# Side-chain changes in a minibinder against an RloB-like protein

The target was an RloB-like protein from Spirochaetota, possibly a single domain of it. Its site comprised a β-strand with backbone available for pairing, flanked by helices and loops.

Target sequence: MARKRISQQPRQTILLVTATEAEALYFSQMRKDCRYSNMTVVWEQDCKDLSALINLASRMRNAGNYSSVWVVFGLADLGVSPEQVSKLLAHAEQKKVKLAWNNPSLPLWYLLHLQAPKGFVQDPNMIESALAKQFPSFSSDASYLLGDGMNLHLRLYSAKSKAAVNASSYNALVAGKLGLAPTNIVGMLNDITEICGLADLTHNQKQLGLNKKNG

Starting 68-residue minibinder: SNVDPRELLRDIAERLNALRREARRTGDPEGLRRRGEEVLEEKYRRSGIKVFFDLDVDEPEFDEREPQ

The predicted pose of the binder on its target:
């Protein structure tokens, strides 16, 4: 067993500030499933403005000395256009905050685990309907991730590389039409891997063994 | 909210670390989960800010982020 060493410099850490509780729940599942102990996920109730989220993320970055900070949001969740997001990139960079988005929202990322859309999909209800075929109780509401979807990240995990390829394909298909890639979540996932290291699923295998025994 | 993020994060860290130490001593991981969730819920009610931590007794790195 490796001895815990005394460090003169803080371990690198990453902060995710999410626009919705559902986003926070999904990335909290990721944190637990992968043992990303140096990742913090935060959601502020009643904050619906992207600029305000960037400012909160900047304040929490400074308060907690985080090495990397992302605001995670869906364009439809905040009611912002691709142009409005693009205008705030410089502001976010000035505050040392990175933006991780999905257009329309996080369920797009779930759908990309199953397929690459053949055309632009902006209607959240169409994405939910497609997901419900694989996940019959699926809802974009936080209540899904607290109930039937409490292990959604783990259920999708084996398709994560496929999702990244599908995200690249979908971005290439529609980004020119929109002026902004519909998702850059993969960029954030790469940063999470760089800071937190490789996923450690051994703890989840024990929990899955116990759940399988009880289920 | 006008909550000071430094005080929020520090108080959460201190209280959860204390609960982890107690849970390790007593072998009570379910007590850690329950009481830790109460801490996080209390902070959420007062601040509107929800902080998501893994409430597992075997998560040691939380202490490495506390300044002395």
């Amino acid at each position: 067993m490796a001895r815990k060493r005394i460090s003169q410099q803080p371990r690198q850490t990453i902060l995710l500030v999410t626009a919705t509780e559902a986003e926070a729940l999904y990335f909290s599942q990721m944190r637990k499933d992968c043992r990303y102990s140096n990742m913090t996920v935060v959601w502020e109730q009643d904050c619906k403005d992207l600029s305000a989220l960037i400012n909160l993320a900047s304040r929490m970055r400074n308060a907690g000395n985080y090495s990397s900070v992302w605001v995670v949001f869906g364009l439809a969740d905040l009611g912002v256009s691709p142009e409005q997001v693009s205008k705030l990139l410089a502001h976010a960079e000035q505050k040392k905050v990175k933006l991780a988005w999905n257009n329309p929202s996080l369920p797009l990322w779930y759908l990309l685990h199953l397929q690459a859309p053949k055309g632009f999909v902006q209607d959240p209800n169409m994405i939910e309907s497609a997901l419900a075929k694989q996940f019959p109780s699926f809802s974009s509401d936080a209540s899904y991730l607290l109930g039937d979807g409490m292990n959604l990240h783990l259920r999708l995990y084996s398709a994560k590389s496929k999702a990244a390829v599908n995200a690249s394909s979908y971005n290439a298909l529609v980004a020119g039409k929109l002026g902004l890639a519909p998702t850059n979540i993969v960029g954030m996932l790469n940063d999470i891997t760089e800071i937190c290291g490789l996923a450690d699923l051994t703890h989840n295998q024990k929990q899955l063994g116990l759940n399988k025994k009880n289920g | 909210s006008n909550v000071d993020p430094r005080e929020l994060l520090r108080d959460i860290a201190e209280r959860l670390n204390a609960l982890r130490r107690e849970a390790r001593r007593t072998g009570d991981p379910e007590g850690l989960r329950r009481r830790g969730e109460e801490v996080l819920e209390e902070k959420y009610r007062r601040s509107g800010i929800k902080v998501f931590f893994d409430l597992d007794v075997d998560e040691p790195e939380f202490d490495e982020r506390e300044p002395q």

Binder residues 48–52 paired with target residues 41–45, while P5 and L9, in the binder's first helix, rested against the target helix carrying M60. All structures and outcomes here were computed, and remain plausible predictions untested by experiment.

## 1. L9V

L9V, in the first helix, was predicted to leave binding about the same and was not kept. Leucine had contacted target M60 and A63; the shorter valine met target T40 in a shifted pose, where new contacts elsewhere may have compensated.

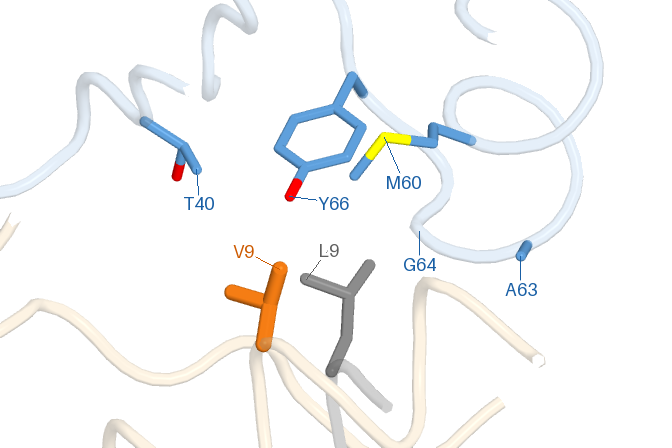
L9V (old side chain gray, new orange) with target T40, M60 and A63 (blue). Each close-up shows one of several predicted models, with close polar atoms joined by dashes; the description keeps to bonds found in a majority of the models.

## 2. Y44Q and V51I

Y44Q in the second helix and V51I in the strand were predicted to be tolerated, without gain, and were not retained. Glutamine kept tyrosine's hydrogen bond to target Q45 but lost its packing against target W43 and Q45. Isoleucine, hydrophobic and branched like valine, still met target V42, although the pose moved.

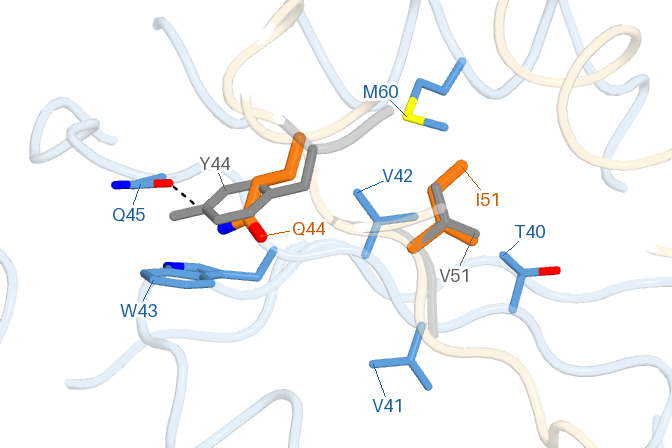
Y44Q and V51I with target V42, W43 and Q45.

## 3. E61I

The loop change E61I made little difference to predicted binding and was set aside. Glutamate's salt bridge to target R11 disappeared, and isoleucine found no lasting partner. As the pose shifted, binder D56 formed a salt bridge with target R35, perhaps offsetting the loss.

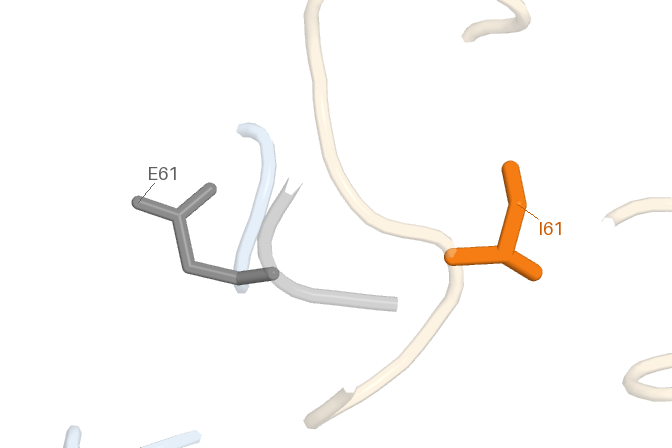
E61I, with the old binder laid onto the new pose.

## 4. V51T and R65L

The candidate combining V51T with the loop change R65L was predicted to bind far worse and was dropped. It could not be placed reliably on the target. Threonine may have brought an unwelcome hydroxyl against target V42, but losing binder R65, despite its lack of stable contacts, could also have mattered.

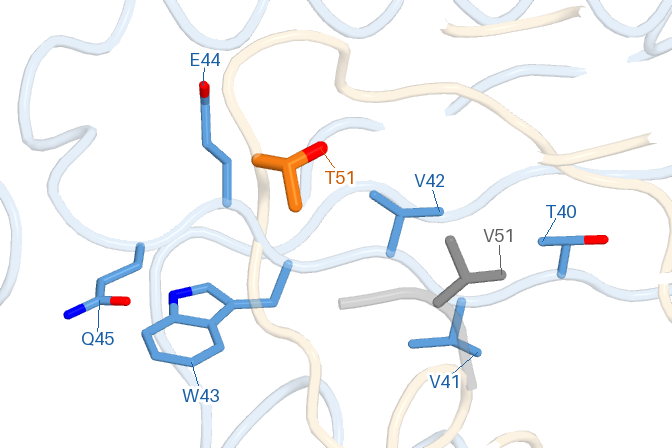
V51T laid onto the earlier pose, with target T40, V42 and W43.

## 5. F53I and E64V

Together, the loop changes F53I and E64V were predicted to strengthen binding, giving the best design so far. Position 53 remained marginal to the interface, and valine, lacking glutamate's salt bridge to target R11, only grazed target G64. The benefit may have been indirect, since binder P60 and F62 settled against target S37 and T40, respectively.

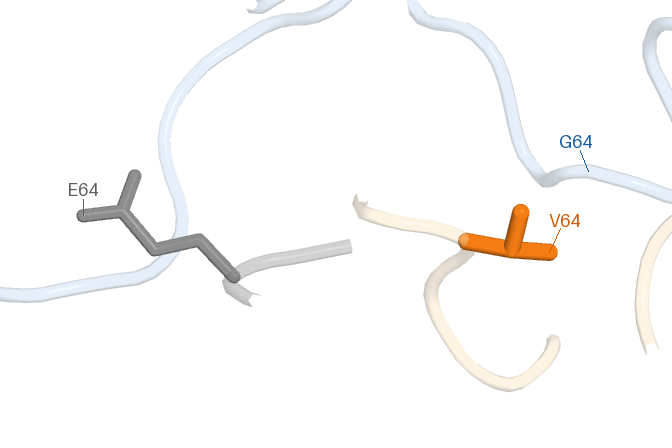
E64V near target G64, with the old binder laid onto the new pose.

## 6. L9E

L9E was predicted to be severely damaging and was discarded. No dependable pose emerged. Leucine had covered target M60 and A63, a nonpolar patch that would probably not repay a carboxylate for shedding its water.

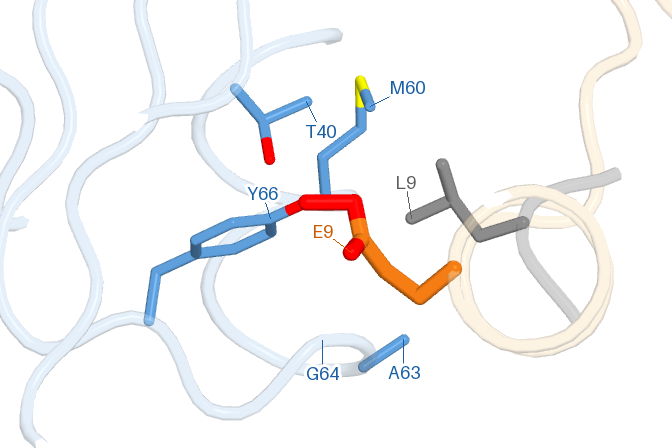
L9E with target M60, A63 and Y66.

## 7. F52Y

The strand change F52Y was predicted to boost binding and was carried forward. Tyrosine kept the backbone hydrogen bond to target V41 and the packing against target A24, S28 and V41, though not L25. Binder I53 gained a backbone hydrogen bond to target R31, while binder K50 lost its salt bridge to target E21. The added hydroxyl had no evident partner, so local readjustment may explain the gain.

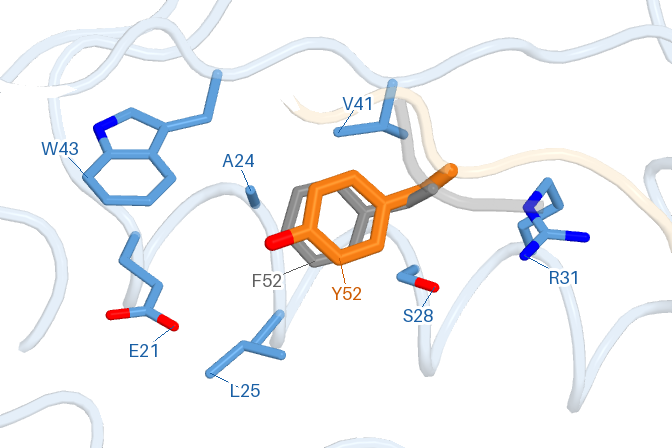
F52Y with target A24, L25, S28 and V41.

## 8. K50L

K50L, also in the strand, gave a poorer predicted binder and was not kept. Leucine preserved the backbone hydrogen bond to target W43 and added packing against it. However, binder I53 lost its contacts with target R31 and T40, which possibly outweighed that addition.

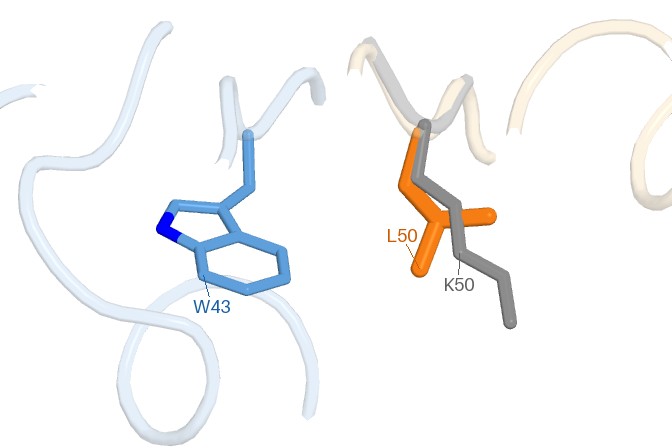
K50L beside target W43.

## 9. D54H and E66F

The loop changes D54H and E66F were predicted to diminish binding sharply and were rejected. Aspartate had rested against target S37, whereas glutamate had no consistent partner. Both replacements were bulkier, but without a trustworthy pose neither could be singled out.

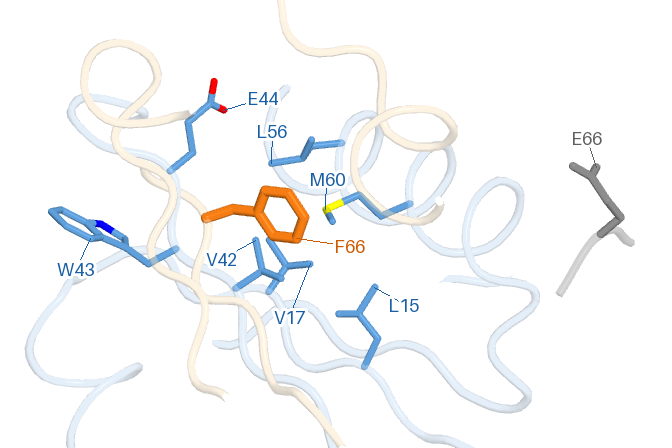
E66F laid onto the earlier pose, with target V42, L56 and M60.

## 10. V51W and R65N

With V51W and R65N, the candidate was a much poorer predicted binder and went no further. Tryptophan reached beyond target V42 to T40 and M60, while binder L9 lost M60, suggesting that the large ring displaced it. Asparagine lay against target N65, which arginine had only brushed. Either change could have contributed.

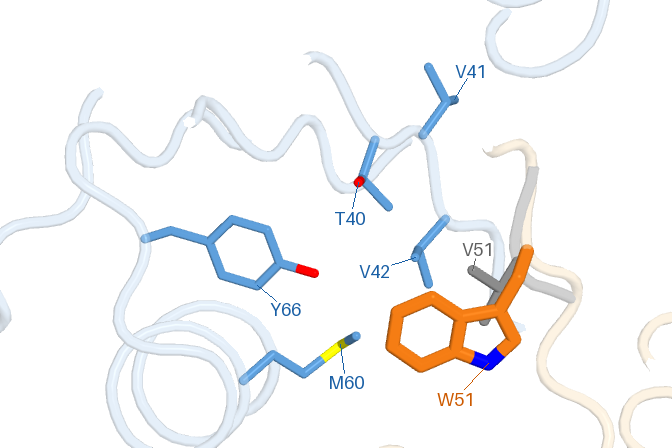
V51W with target T40, V42 and M60.

## 11. I49W

I49W, at the start of the strand, was predicted to weaken binding greatly and was abandoned. Isoleucine had lain against target E44. The larger indole may not have fitted there, although the resulting pose was too uncertain to tell.

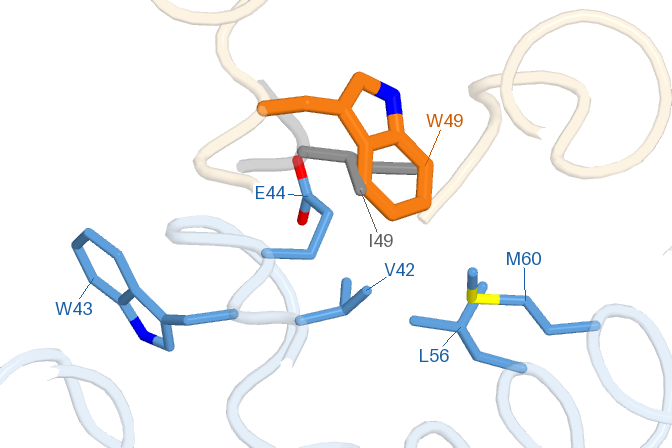
I49W with target V42, E44 and L56.

## 12. K50I

The K50I candidate was predicted to bind far worse, so lysine stayed. Lysine's backbone had paired with target W43, whereas the variant had no reliable placement. Since leucine also fared poorly, this position may favor a flexible, positively charged side chain.

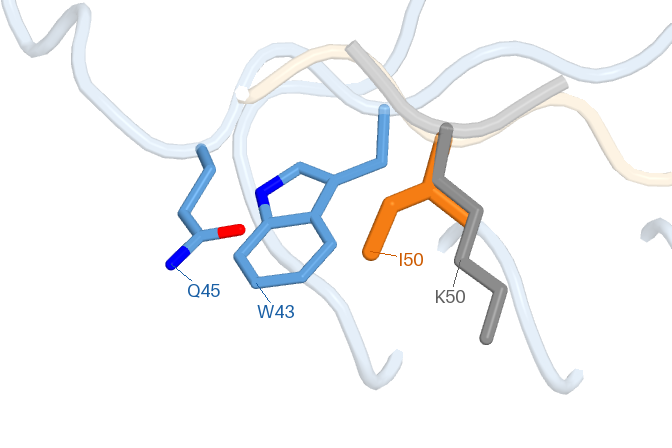
K50I with target W43 and Q45.

## 13. D54S and E59A

The loop changes D54S and E59A were predicted to be advantageous, and both entered the best design so far. Serine maintained aspartate's contact with target S37. Alanine gave up glutamate's salt bridge to target R35 and hydrogen bond to target S37. These contacts did not explain the improvement.

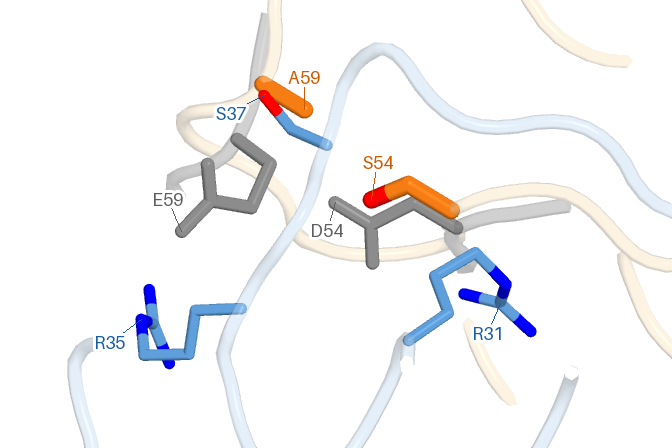
D54S and E59A with target R31, R35 and S37.

## 14. Y52F and I53L

Y52F with I53L left predicted binding essentially unchanged, and neither was adopted. Phenylalanine regained target L25, leucine kept the backbone hydrogen bond to target R31, and binder K50 recovered its salt bridge to target E21. Tyrosine's earlier advantage may therefore have depended on its neighbors.

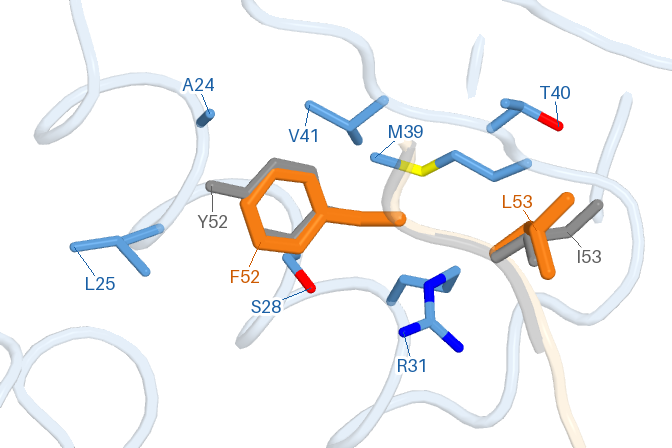
Y52F and I53L with target L25, S28, R31 and V41.

## 15. P60L

The loop change P60L was predicted to be highly damaging and was discarded. Proline had leaned on target R11, and the variant yielded no credible pose. Proline's ring restricts the backbone and may have held the loop in a suitable shape.

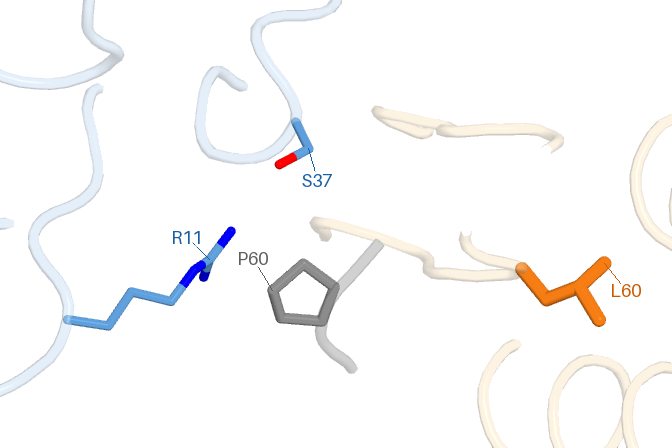
P60L laid onto the earlier pose, with target R11 and S37.

## 16. S1E and Y44I

S1E at the amino terminus, paired with Y44I, was predicted to weaken binding substantially; neither was kept. Position 1 lost a faint contact with target E44. Isoleucine scarcely reached target W43 and Q45 and could not reproduce tyrosine's hydrogen bond to Q45. The tolerated glutamine had preserved that bond, suggesting that it mattered, though neither candidate isolated it.

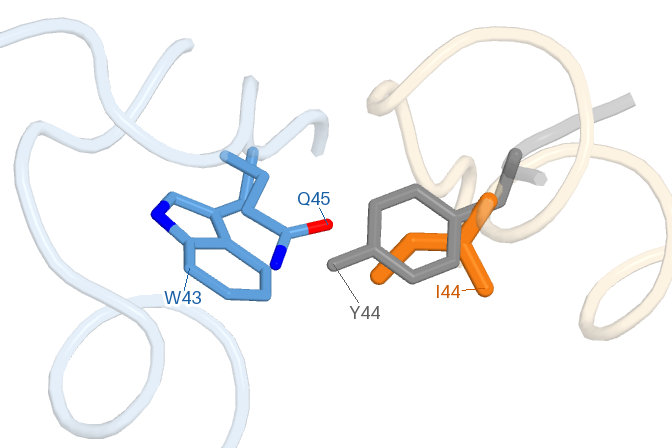
Y44I with target W43 and Q45.

## 17. A13L

A13L, in the first helix, produced a better predicted binder and became the best design so far. Alanine had made no lasting contact, and leucine only skimmed target A63 and G64. Yet binder P5, R6 and L9 gained packing against target L56, R59 and Y66, respectively, suggesting that the larger side chain seated the helix more snugly.

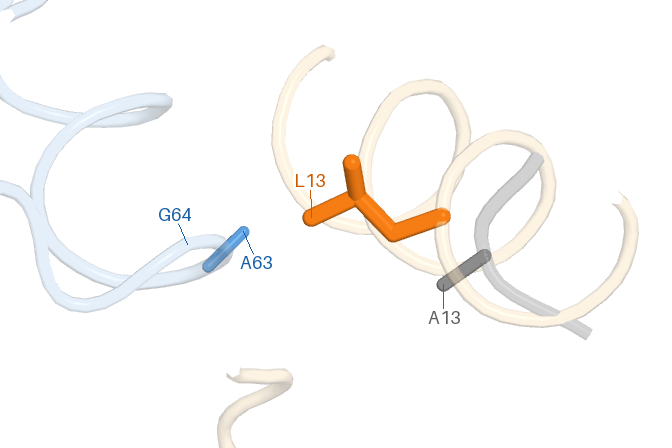
A13L with target A63 and G64.

## 18. L9K

L9K was predicted to diminish binding drastically, so leucine remained. It had nestled against target M60, A63 and Y66, whereas the lysine variant could not be positioned with confidence. As with glutamate, a charge probably suited this largely nonpolar patch poorly.

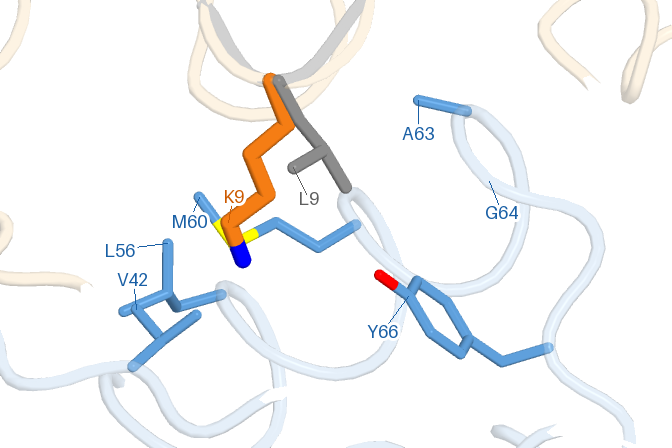
L9K laid onto the earlier pose, with target M60, A63 and Y66.

## What the predictions favored

Candidate 17 was the best overall, carrying A13L, F52Y, F53I, D54S, E59A and E64V. It was predicted to bind far better than the starting design, with a confidently modelled interface.

Final sequence: SNVDPRELLRDILERLNALRREARRTGDPEGLRRRGEEVLEEKYRRSGIKVYISLDVDAPEFDVREPQ

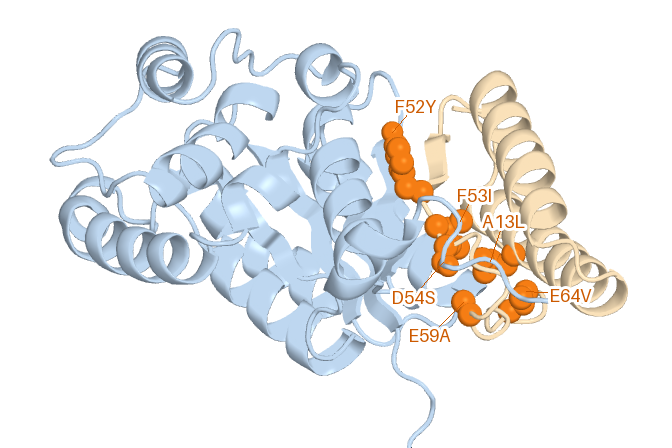
The final complex, with the target pale blue, the binder pale orange and side chains differing from the start as orange spheres.

The predictions favored backbone pairing from binder G48, K50 and Y52 to target Q45, W43 and V41. Along that binder strand, they preferred modest hydrophobic side chains at 49 and 51, lysine at 50, and an aromatic ring at 52 facing target A24 and S28.

Around the strand, they favored a nonpolar residue at binder position 9 near target M60, supported by P5 and L13, and a side chain at 44 able to hydrogen-bond with target Q45. The best loop retained binder P60 against target R11 and binder R65 against target N62, A63 and N65, while some loop salt bridges appeared dispensable.

The changes to avoid were charge at binder position 9, tryptophan at 49, leucine or isoleucine at 50, and leucine at 60. Threonine or tryptophan at 51, isoleucine at 44, histidine at 54, phenylalanine at 66 and replacement of R65 were also disfavored, but were seen only in paired changes.